Client: My target is a DUF2249 domain-containing protein from Betaproteobacteria: MSPRDLRGLVPPEPMEIILDDVDNGSSGQQLTYVLPHFPGPLIPLLQQRKVSFDSEMLPDMSGVVLKLVLP

My starting binder is this antibody Fv: VH: EVQLVESGGGLVKPGGSLRLSCAASGFTFSDYYMHWVRQTPEKRLEWVATINYDGAYTYFPDSVKGRFTISRDNAKNSLYLQMNSLRAEDTAVYYCARENNSDDLKGDRGLDVWGQGTTVTVSS VL: DIVMTQTPLSLSVTPGQPASISCKSSQRVSKKDLPTYLNWYLQKPGQSPQLLIYYASNRFSGVPDRFSGSGSGTDFTLKISRVEAEDVGVYYCMQTFHTPRTFGGGTKVEIK

Predicted starting complex, target first:
């Protein structure tokens, strides 16, 4: 499953999309996104929702892959 | 004093090109997302382009995508709009504007500083 | 695209009286736990737009407290509790929730 690339969307739209997917998703669902950089402001909102997450830099350093697992 | 000053507007024929400049002063330019917003003769406001603080990401509506390019030179405190393949509907006053303290994800607290505008007229 | 519909198109107000301007979005511009991405601007005659309200209800620095914004979902209102001569101009709402960012068509406020 390909990650959803959100780097073409003007802020705050990427955050809205991720939270909407989280709020409407199923328990145990995995979601993967590409963002311009580490999503610091999103982290507290994911923690409030008890979402597991991990991130890693793209090999070319052009962005960050954010991986979520819904509770 | 926080200030934005646009320049480079003028009369151009359809299909032509024009480059707008915006000189920023009184604030740390490289800390801010910058925008171009235009106002048509009918007084409608339209968002035209956005650029993040280091210029790595640019954003456009479909109406100008592929024709307009936004860029910045943080060393010169300058913002630019390159407009190509101009059409009559691009006729407007073009404003540069500063976004009020955005981060990359939470985004816009409004456009808190605007320039005086520069007029672009596209006419045969 | 999110369409922002403002009413009325124009408003003539006796000095010292209240004014109310409506802005309705074609889709939600808010999400639980996120700000409501709805801004208000005033363009006075011969001037550039100036920010009044951000996040639907937050007054920008230096904006008088007679201006207040409210609303959620798709329905937003700007109120001026007592209109003064310096409040004359065109008021625009703007959503920044979705790409492309879009403005309302404007509401002209005049003193009668």
């Amino acid at each position: 499953m390909s990650p959803r690339d959100l780097r073409g969307l003007v802020p705050p739209e990427p955050m809205e999309i991720i939270l909407d997917d989280v709020d409407n998703g199923s328990s145990g669902q995995q979601l993967t996104y590409v963002l311009p950089h580490f999503p610091g402001p999103l982290i507290p909102l994911l923690q409030q929702r008890k979402v597991s997450f991990d991130s890693e830099m793209l090999p070319d350093m052009s962005g960050v892959v954010l991986k979520l697992v819904l509770p | 004093e926080v200030q934005l000053v646009e320049s480079g507007g003028g009369l151009v024929k359809p299909g032509g090109s024009l480059r707008l400049s915006c000189a920023a002063s009184g604030f740390t330019f490289s800390d801010y997302y910058m925008h171009w917003v235009r106002q048509t003769p009918e007084k409608r406001l339209e968002w035209v382009a956005t650029i993040n603080y280091d210029g790595a990401y640019t954003y456009f509506p479909d109406s100008v995508k592929g024709r307009f390019t936004i860029s910045r030179d943080n060393a010169k405190n300058s913002l630019y709009l390159q407009m190509n393949s101009l059409r009559a509907e691009d006729t407007a006053v073009y404003y540069c504007a500063r976004e009020n303290n955005s981060d990359d994800l939470k985004g816009d607290r409004g456009l808190d500083v605007w320039g005086q505008g520069t007029t672009v007229t596209v006419s045969s | 695209d999110i369409v922002m519909t403002q009413t009325p198109l124009s408003l003539s107000v006796t000095p010292g009286q209240p004014a109310s301007i409506s802005c309705k979005s074609s889709q939600r511009v808010s999400k639980k736990d996120l700000p409501t991405y709805l801004n208000w601007y005033l363009q006075k005659p011969g001037q550039s737009p100036q920010l009044l309200i951000y996040y639907a209800s937050n007054r920008f620095s230096g904006v008088p407290d007679r201006f207040s914004g409210s609303g959620s979902g798709t329905d937003f209102t700007l109120k001026i509790s007592r209109v003064e001569a310096e409040d004359v101009g065109v008021y625009y709402c703007m959503q920044t929730f979705h790409t492309p960012r879009t403005f309302g068509g404007g509401t002209k406020v005049e003193i009668k």

Which site are we looking at?

Consultant: The site combines proline-rich target loops, around Gly8 to Pro12 and Pro36 to Pro39, with Leu35 on a strand. Helices contribute nonpolar Met15, Leu19, Pro41 and Leu45, acidic Glu16, Asp20 and Asp23, and also Gln48 and Arg49. All structures and mutation effects here are computed, not measured. The starting antibody has no reliable predicted placement. Its heavy and light chain residues carry H: and L:, target residues have no prefix, and numbering is sequential along each chain.

Client: Is the candidate with H:Leu105→Phe and L:Lys31→Arg better than, worse than or the same as the start?

Consultant: Better, by prediction, and it becomes the running best. It now docks in a defined way. H:Phe105, in CDR-H3, lies against Met15, Leu35, His37, Phe38, Pro39 and Pro41, a largely nonpolar patch suited to an aromatic ring. L:Arg31, in CDR-L1, touches Glu16 and Leu19 and forms a salt bridge with Asp23, although positive Arg49 is nearby. Either mutation, or both, could supply the gain.

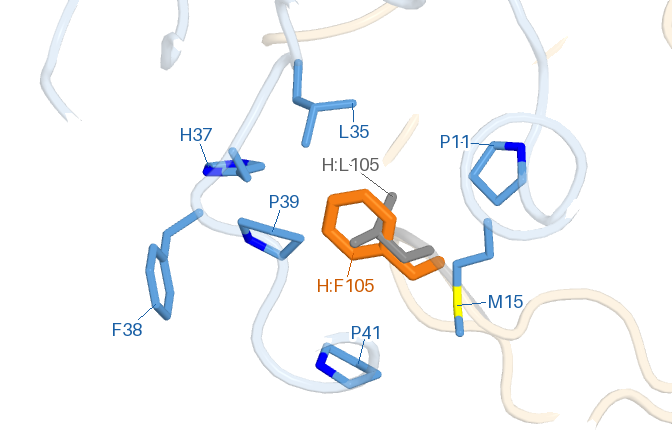
H:Leu105→Phe near Met15, Leu35, His37 and Pro39, with the old side chain gray, the new one orange and target residues blue. In every panel, a dashed line is a polar contact in that particular model; the description keeps to bonds found in a majority of the models.

Client: Choose one label for L:Tyr37→Met: beneficial, detrimental or neutral.

Consultant: Detrimental, as modelled. This CDR-L1 tyrosine rests on Pro12, and with methionine the antibody cannot be placed reliably. A flexible chain probably replaces a flat ring poorly against proline, and the tyrosine stays.

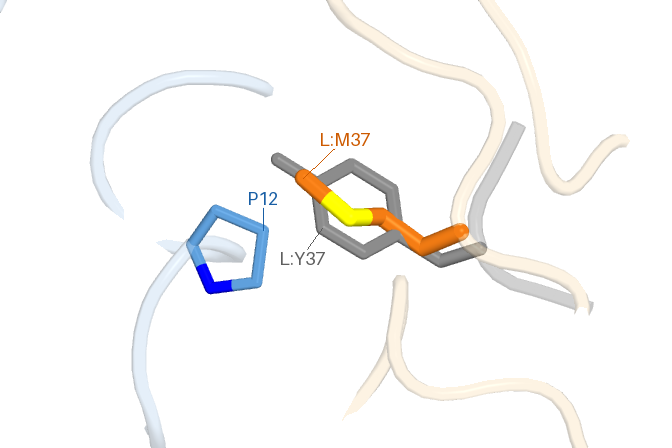
L:Tyr37→Met beside target Pro12.

Client: Suppose H:Phe105→Tyr were present. Would this be a poorer binder?

Consultant: No, it is predicted to be about as good. The ring covers much the same patch, and tyrosine adds a hydrogen bond to the His37 backbone. That bond may only repay the cost of taking a hydroxyl out of water. Phenylalanine is retained.

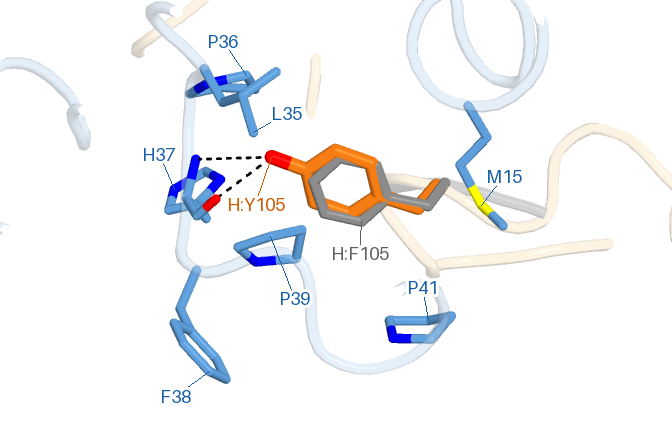
H:Phe105→Tyr among target Met15, Leu35, Pro36, His37 and Pro39.

Client: Is L:His98→Tyr with L:Thr99→Met neutral for binding?

Consultant: No, it is predicted to be strongly detrimental. In CDR-L3, L:His98 only grazes Glu13, while L:Thr99 touches Leu9 and Val10 and hydrogen-bonds to Glu13 and the Val10 backbone. The candidate has no dependable docking. Losing the threonine hydroxyl is a plausible cause, but the larger ring at L:98 could also matter.

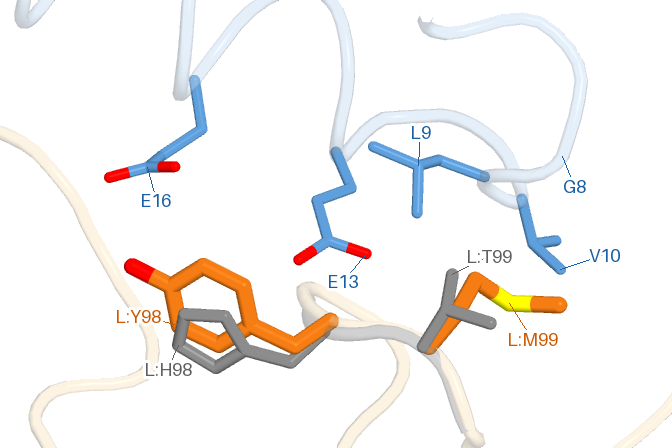
L:His98→Tyr and L:Thr99→Met, overlaid on the earlier design's pose, near target Leu9, Val10 and Glu13.

Client: How does H:Lys106→Leu compare with the running best in affinity?

Consultant: It is predicted to outperform it, and is carried forward. Both side chains touch Pro41 from CDR-H3, but leucine may suit that nonpolar surface better than a charged residue. Contacts also shift elsewhere: H:Phe105 gains Pro36, while H:Tyr57 leaves Pro36 and His37, giving up a hydrogen bond, and settles against Arg7 and Gly8.

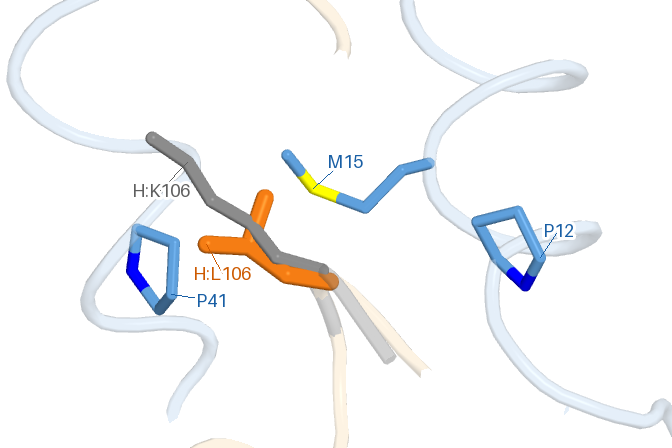
H:Lys106→Leu with target Pro12, Met15 and Pro41.

Client: Does L:Leu34→Trp with L:Arg101→Tyr reduce binding?

Consultant: Yes, predicted binding drops sharply. L:Leu34, in CDR-L1, sits against Met15 and Leu19, whereas L:Arg101, in CDR-L3, just brushes Val10 and Pro11. With both changed, the placement becomes uncertain. Tryptophan may be too bulky against the helix, though this pair cannot establish that.

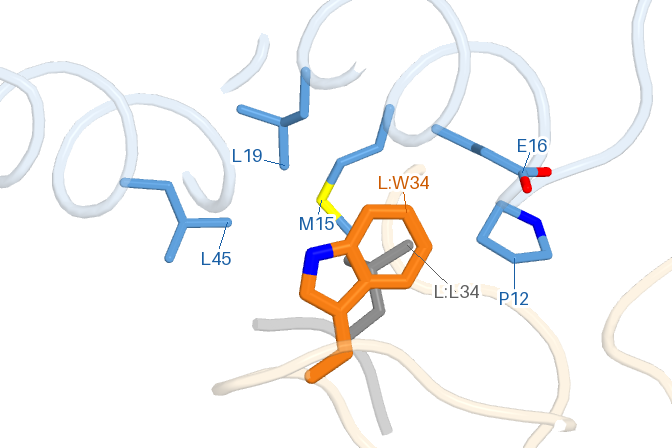
L:Leu34→Trp near target Met15, Glu16, Leu19 and Leu45.

Client: Is H:Phe105→Val with L:Thr99→Leu better than, worse than or the same as the running best?

Consultant: Worse, in the prediction, with no trustworthy docking. Valine is probably too short to span the ring's patch from Met15 to Pro41. L:Thr99 now makes only a glancing contact with Val10 in the running best, so H:105 is the likelier culprit, but the effects are not separated.

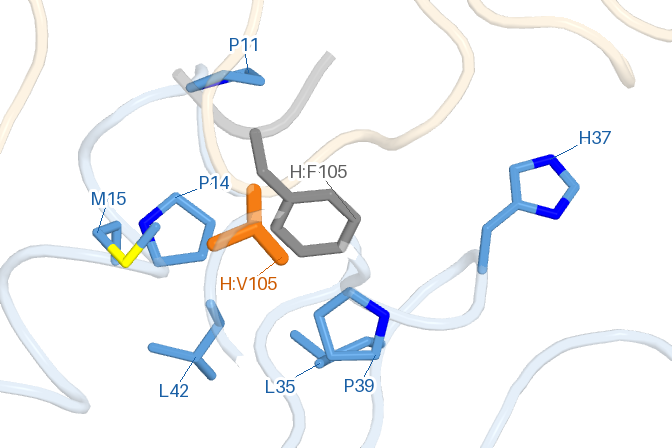
H:Phe105→Val near target Met15, Leu35, His37 and Pro39.

Client: Which label fits L:Leu34→Pro: beneficial, detrimental or neutral?

Consultant: Detrimental, by a large predicted margin. Leucine covers Met15 and Leu19, and the proline candidate finds no convincing placement. Proline has less reach and constrains the backbone, so it may both remove packing and distort CDR-L1.

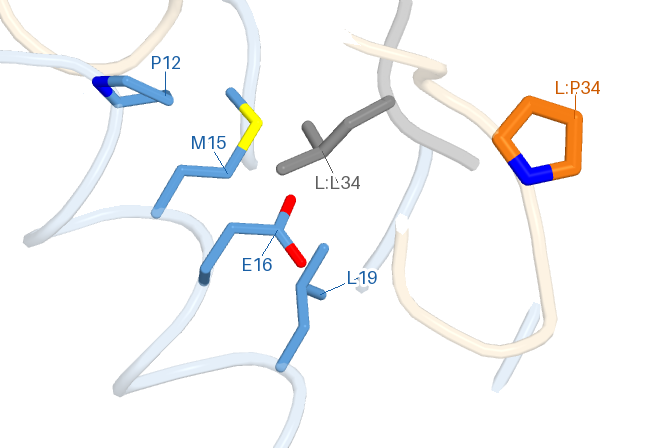
L:Leu34→Pro with target Pro12, Met15, Glu16 and Leu19.

Client: Suppose H:Phe105→Leu and H:Gly107→Arg were present. Would binding be poorer?

Consultant: Yes, it is expected to be poorer. Leucine keeps Met15, His37 and Pro39 but loses Leu35, Pro36 and Pro41. Arginine leans on Pro11, which glycine scarcely reaches. That added contact apparently fails to offset the lost coverage, or arginine carries its own cost.

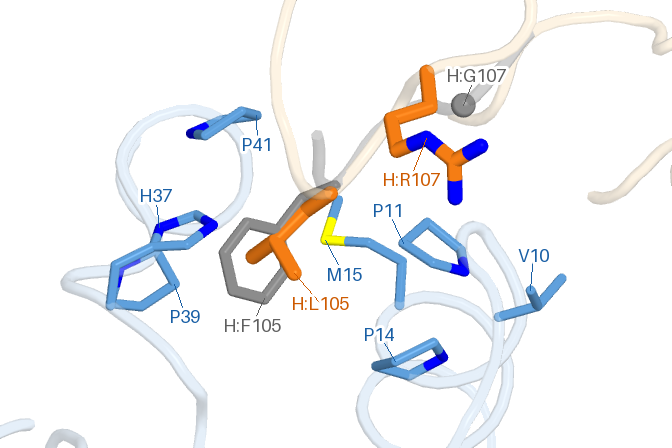
H:Phe105→Leu and H:Gly107→Arg near target Pro11, Met15, His37 and Pro39.

Client: Is H:Tyr59→Phe with L:Phe97→Pro a neutral change?

Consultant: No, it is computed to be very detrimental. H:Tyr59, in CDR-H2, lies on Leu9 and Val10, and L:Phe97, in CDR-L3, on Pro12 and Glu16. The candidate's position is unresolved. Trading a ring for proline looks more disruptive than deleting a hydroxyl, but either could contribute.

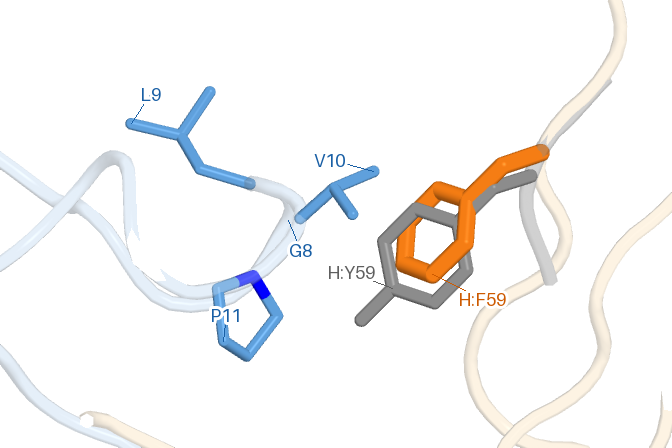
H:Tyr59→Phe beside target Gly8, Leu9, Val10 and Pro11.

Client: How does H:Phe105→Leu with H:Leu106→Tyr compare with the running best in affinity?

Consultant: It falls short in the prediction. Both positions go from close packing to marginal contact, leucine with Met15 and Pro41, tyrosine with Pro12 and Met15. H:Asp104 also loses a hydrogen bond to His37. H:Trp47 gains Val10 and H:Tyr57 returns to Pro36, but these seemingly cannot make up for a looser CDR-H3.

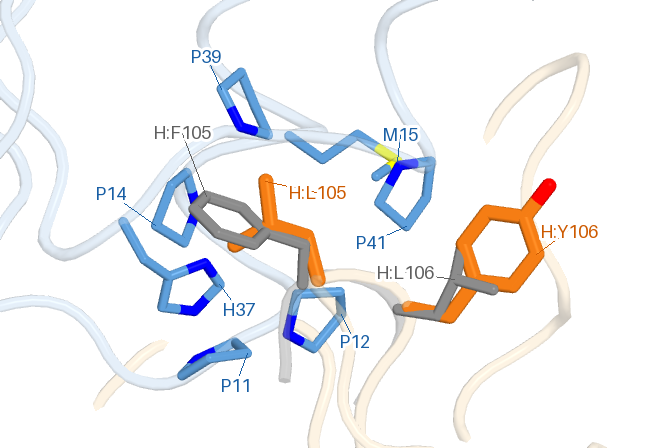
H:Phe105→Leu and H:Leu106→Tyr near target Pro12, Met15, His37 and Pro41.

Client: Does H:Phe105→Val alone reduce binding?

Consultant: Yes, it greatly reduces predicted binding. The ring's broad contact with the Met15 and Leu35 patch gives way to an uncertain placement. This isolates H:105 and suggests that being hydrophobic is not enough without size and shape. The contacts do not explain why the loss is milder alongside L:Thr99→Leu.

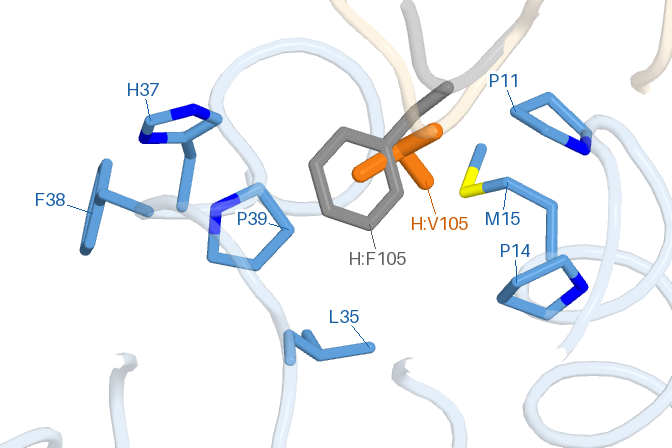
H:Phe105→Val with target Met15, Leu35, His37, Phe38 and Pro39.

Client: Is H:Tyr57→Asp with L:Arg101→Tyr better, worse or the same?

Consultant: Far better, as predicted, and both enter the running best. In CDR-H2, H:Asp57 keeps Gly8 but no longer lies against Arg7, while L:Tyr101 only skims Val10 and Pro11, as arginine does. H:Tyr59 gains a hydrogen bond to the Gly8 backbone, and L:His98 gains packing and a hydrogen bond with Glu16, although H:Phe105 loses Pro41. The benefit may come from neighbours settling into place, and neither mutation can claim it alone. It also casts more suspicion on tryptophan in the earlier pairing with L:Arg101→Tyr.

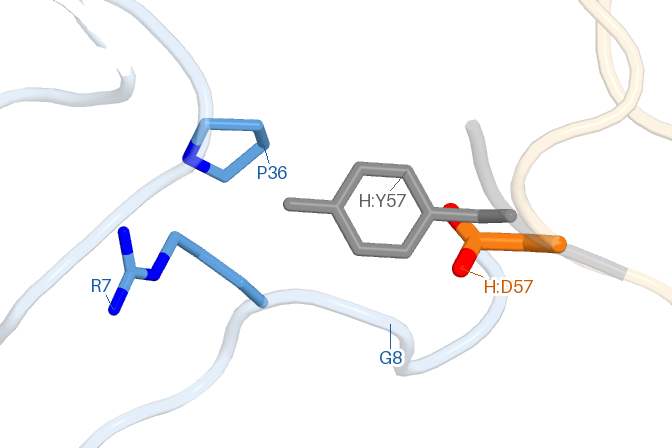
H:Tyr57→Asp near target Arg7, Gly8 and Pro36.

Client: Choose a label for H:Gly107→Met with L:Leu34→Phe: beneficial, detrimental or neutral.

Consultant: Detrimental, and severely so in the model. H:Gly107 sits at the edge of Pro11 and Pro12, and L:Leu34 fits against Met15, Glu16 and Leu19. Enlarging both leaves no reliable docking, perhaps through crowding at either position.

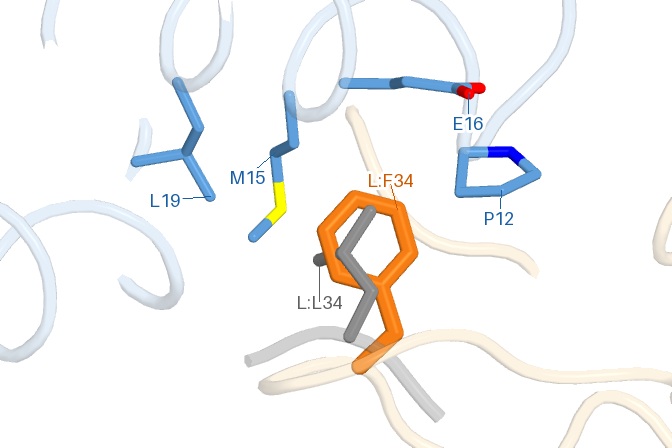
L:Leu34→Phe beside target Pro12, Met15, Glu16 and Leu19.

Client: Suppose H:Leu106→Phe and L:Arg31→Lys were present. Would the binder be poorer?

Consultant: Yes, much poorer by prediction. In the running best, L:Arg31 forms salt bridges with Asp20 and Asp23 and hydrogen-bonds to the Leu19 backbone. Of these three links, lysine keeps only Asp20, plausibly because its single amine reaches fewer partners than arginine's broad guanidinium group. H:Phe106 keeps Pro41 and adds Met15, but its bulk may share the blame.

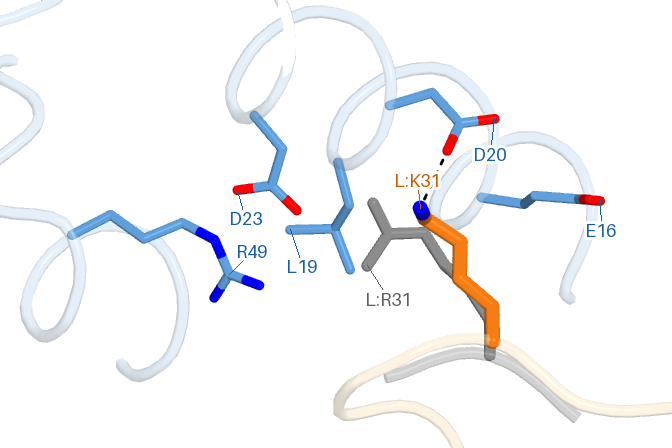
L:Arg31→Lys with target Glu16, Leu19, Asp20, Asp23 and Arg49.

Client: Is L:Lys32→Gln with L:Leu34→Tyr neutral for binding?

Consultant: No, it is expected to be highly detrimental, and the docking becomes unreliable. Glutamine should ease the repulsion between L:Lys32 and Arg49, but tyrosine puts a larger, more polar group where leucine meets Met15, Glu16 and Leu19. The other L:34 candidates point toward tyrosine as the problem, while glutamine's own effect is unknown.

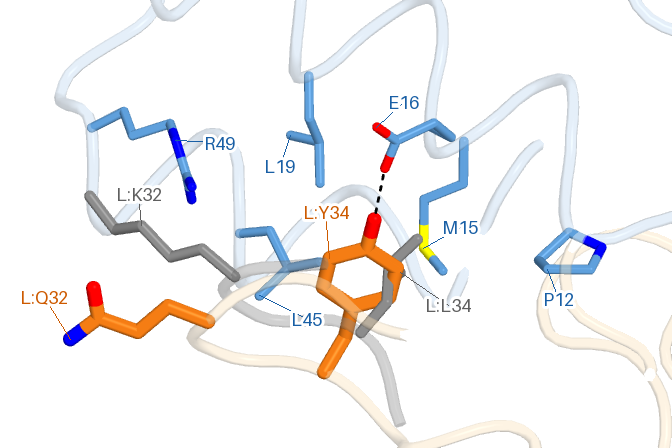
L:Lys32→Gln and L:Leu34→Tyr near target Met15, Leu19, Leu45 and Arg49.

Client: How does H:Phe105→Leu with H:Leu106→Val compare with the running best in affinity?

Consultant: Its predicted affinity falls short. Valine still touches Pro41, but leucine at H:105 gives up Leu35 and Pro36, and L:His98 loses its packing against Glu16. Reduced coverage again seems the likely cause, though valine may contribute.

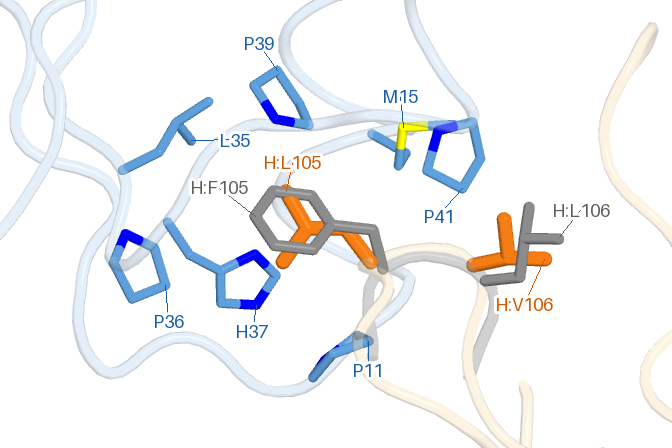
H:Phe105→Leu and H:Leu106→Val among target Met15, Leu35, Pro36 and Pro41.

Client: Which design is best overall?

Consultant: The one carrying H:Tyr57→Asp, H:Leu105→Phe, H:Lys106→Leu, L:Lys31→Arg and L:Arg101→Tyr. It has a confidently modelled interface and is predicted to be far better than the start.

Its sequence is: VH: EVQLVESGGGLVKPGGSLRLSCAASGFTFSDYYMHWVRQTPEKRLEWVATINYDGADTYFPDSVKGRFTISRDNAKNSLYLQMNSLRAEDTAVYYCARENNSDDFLGDRGLDVWGQGTTVTVSS VL: DIVMTQTPLSLSVTPGQPASISCKSSQRVSRKDLPTYLNWYLQKPGQSPQLLIYYASNRFSGVPDRFSGSGSGTDFTLKISRVEAEDVGVYYCMQTFHTPYTFGGGTKVEIK

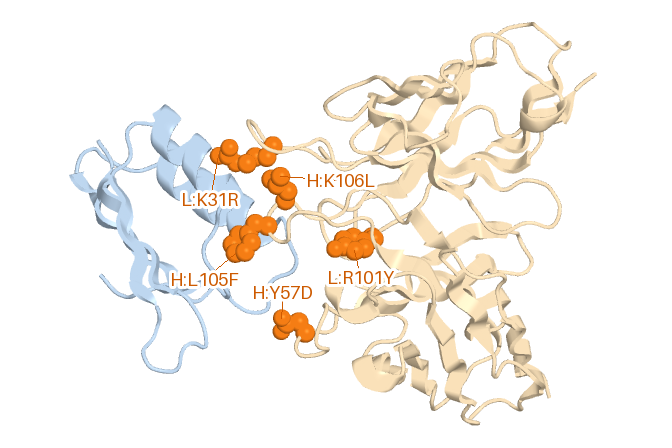
The whole final complex, with the target pale blue, the binder pale orange and side chains that differ from the start as orange spheres.

Client: What does this target want from a binder?

Consultant: The predictions favor an aromatic ring at H:105, phenylalanine or tyrosine, across Met15, Leu35, His37 and Pro39, with leucine at H:106 beside Pro41. Along the helix, they favor leucine at L:34 on Met15 and Leu19, and arginine at L:31 facing Asp20 and Asp23. Aspartate at H:57 and tyrosine at L:101 are favored together, although they, like L:Arg31, are supported only by paired mutations.

The modelled interface also sets rings against the Gly8 to Pro12 loop, through H:Tyr33, H:Tyr59, L:Tyr37 and L:Phe97. Polar links join L:His98 to Glu16 and L:Asp33 to Arg49.

The predictions argue against smaller aliphatic residues at H:105, methionine at L:37 and proline at L:34. On paired evidence, they also discourage aromatics at L:34 or H:106, long side chains at H:107 and proline at L:97.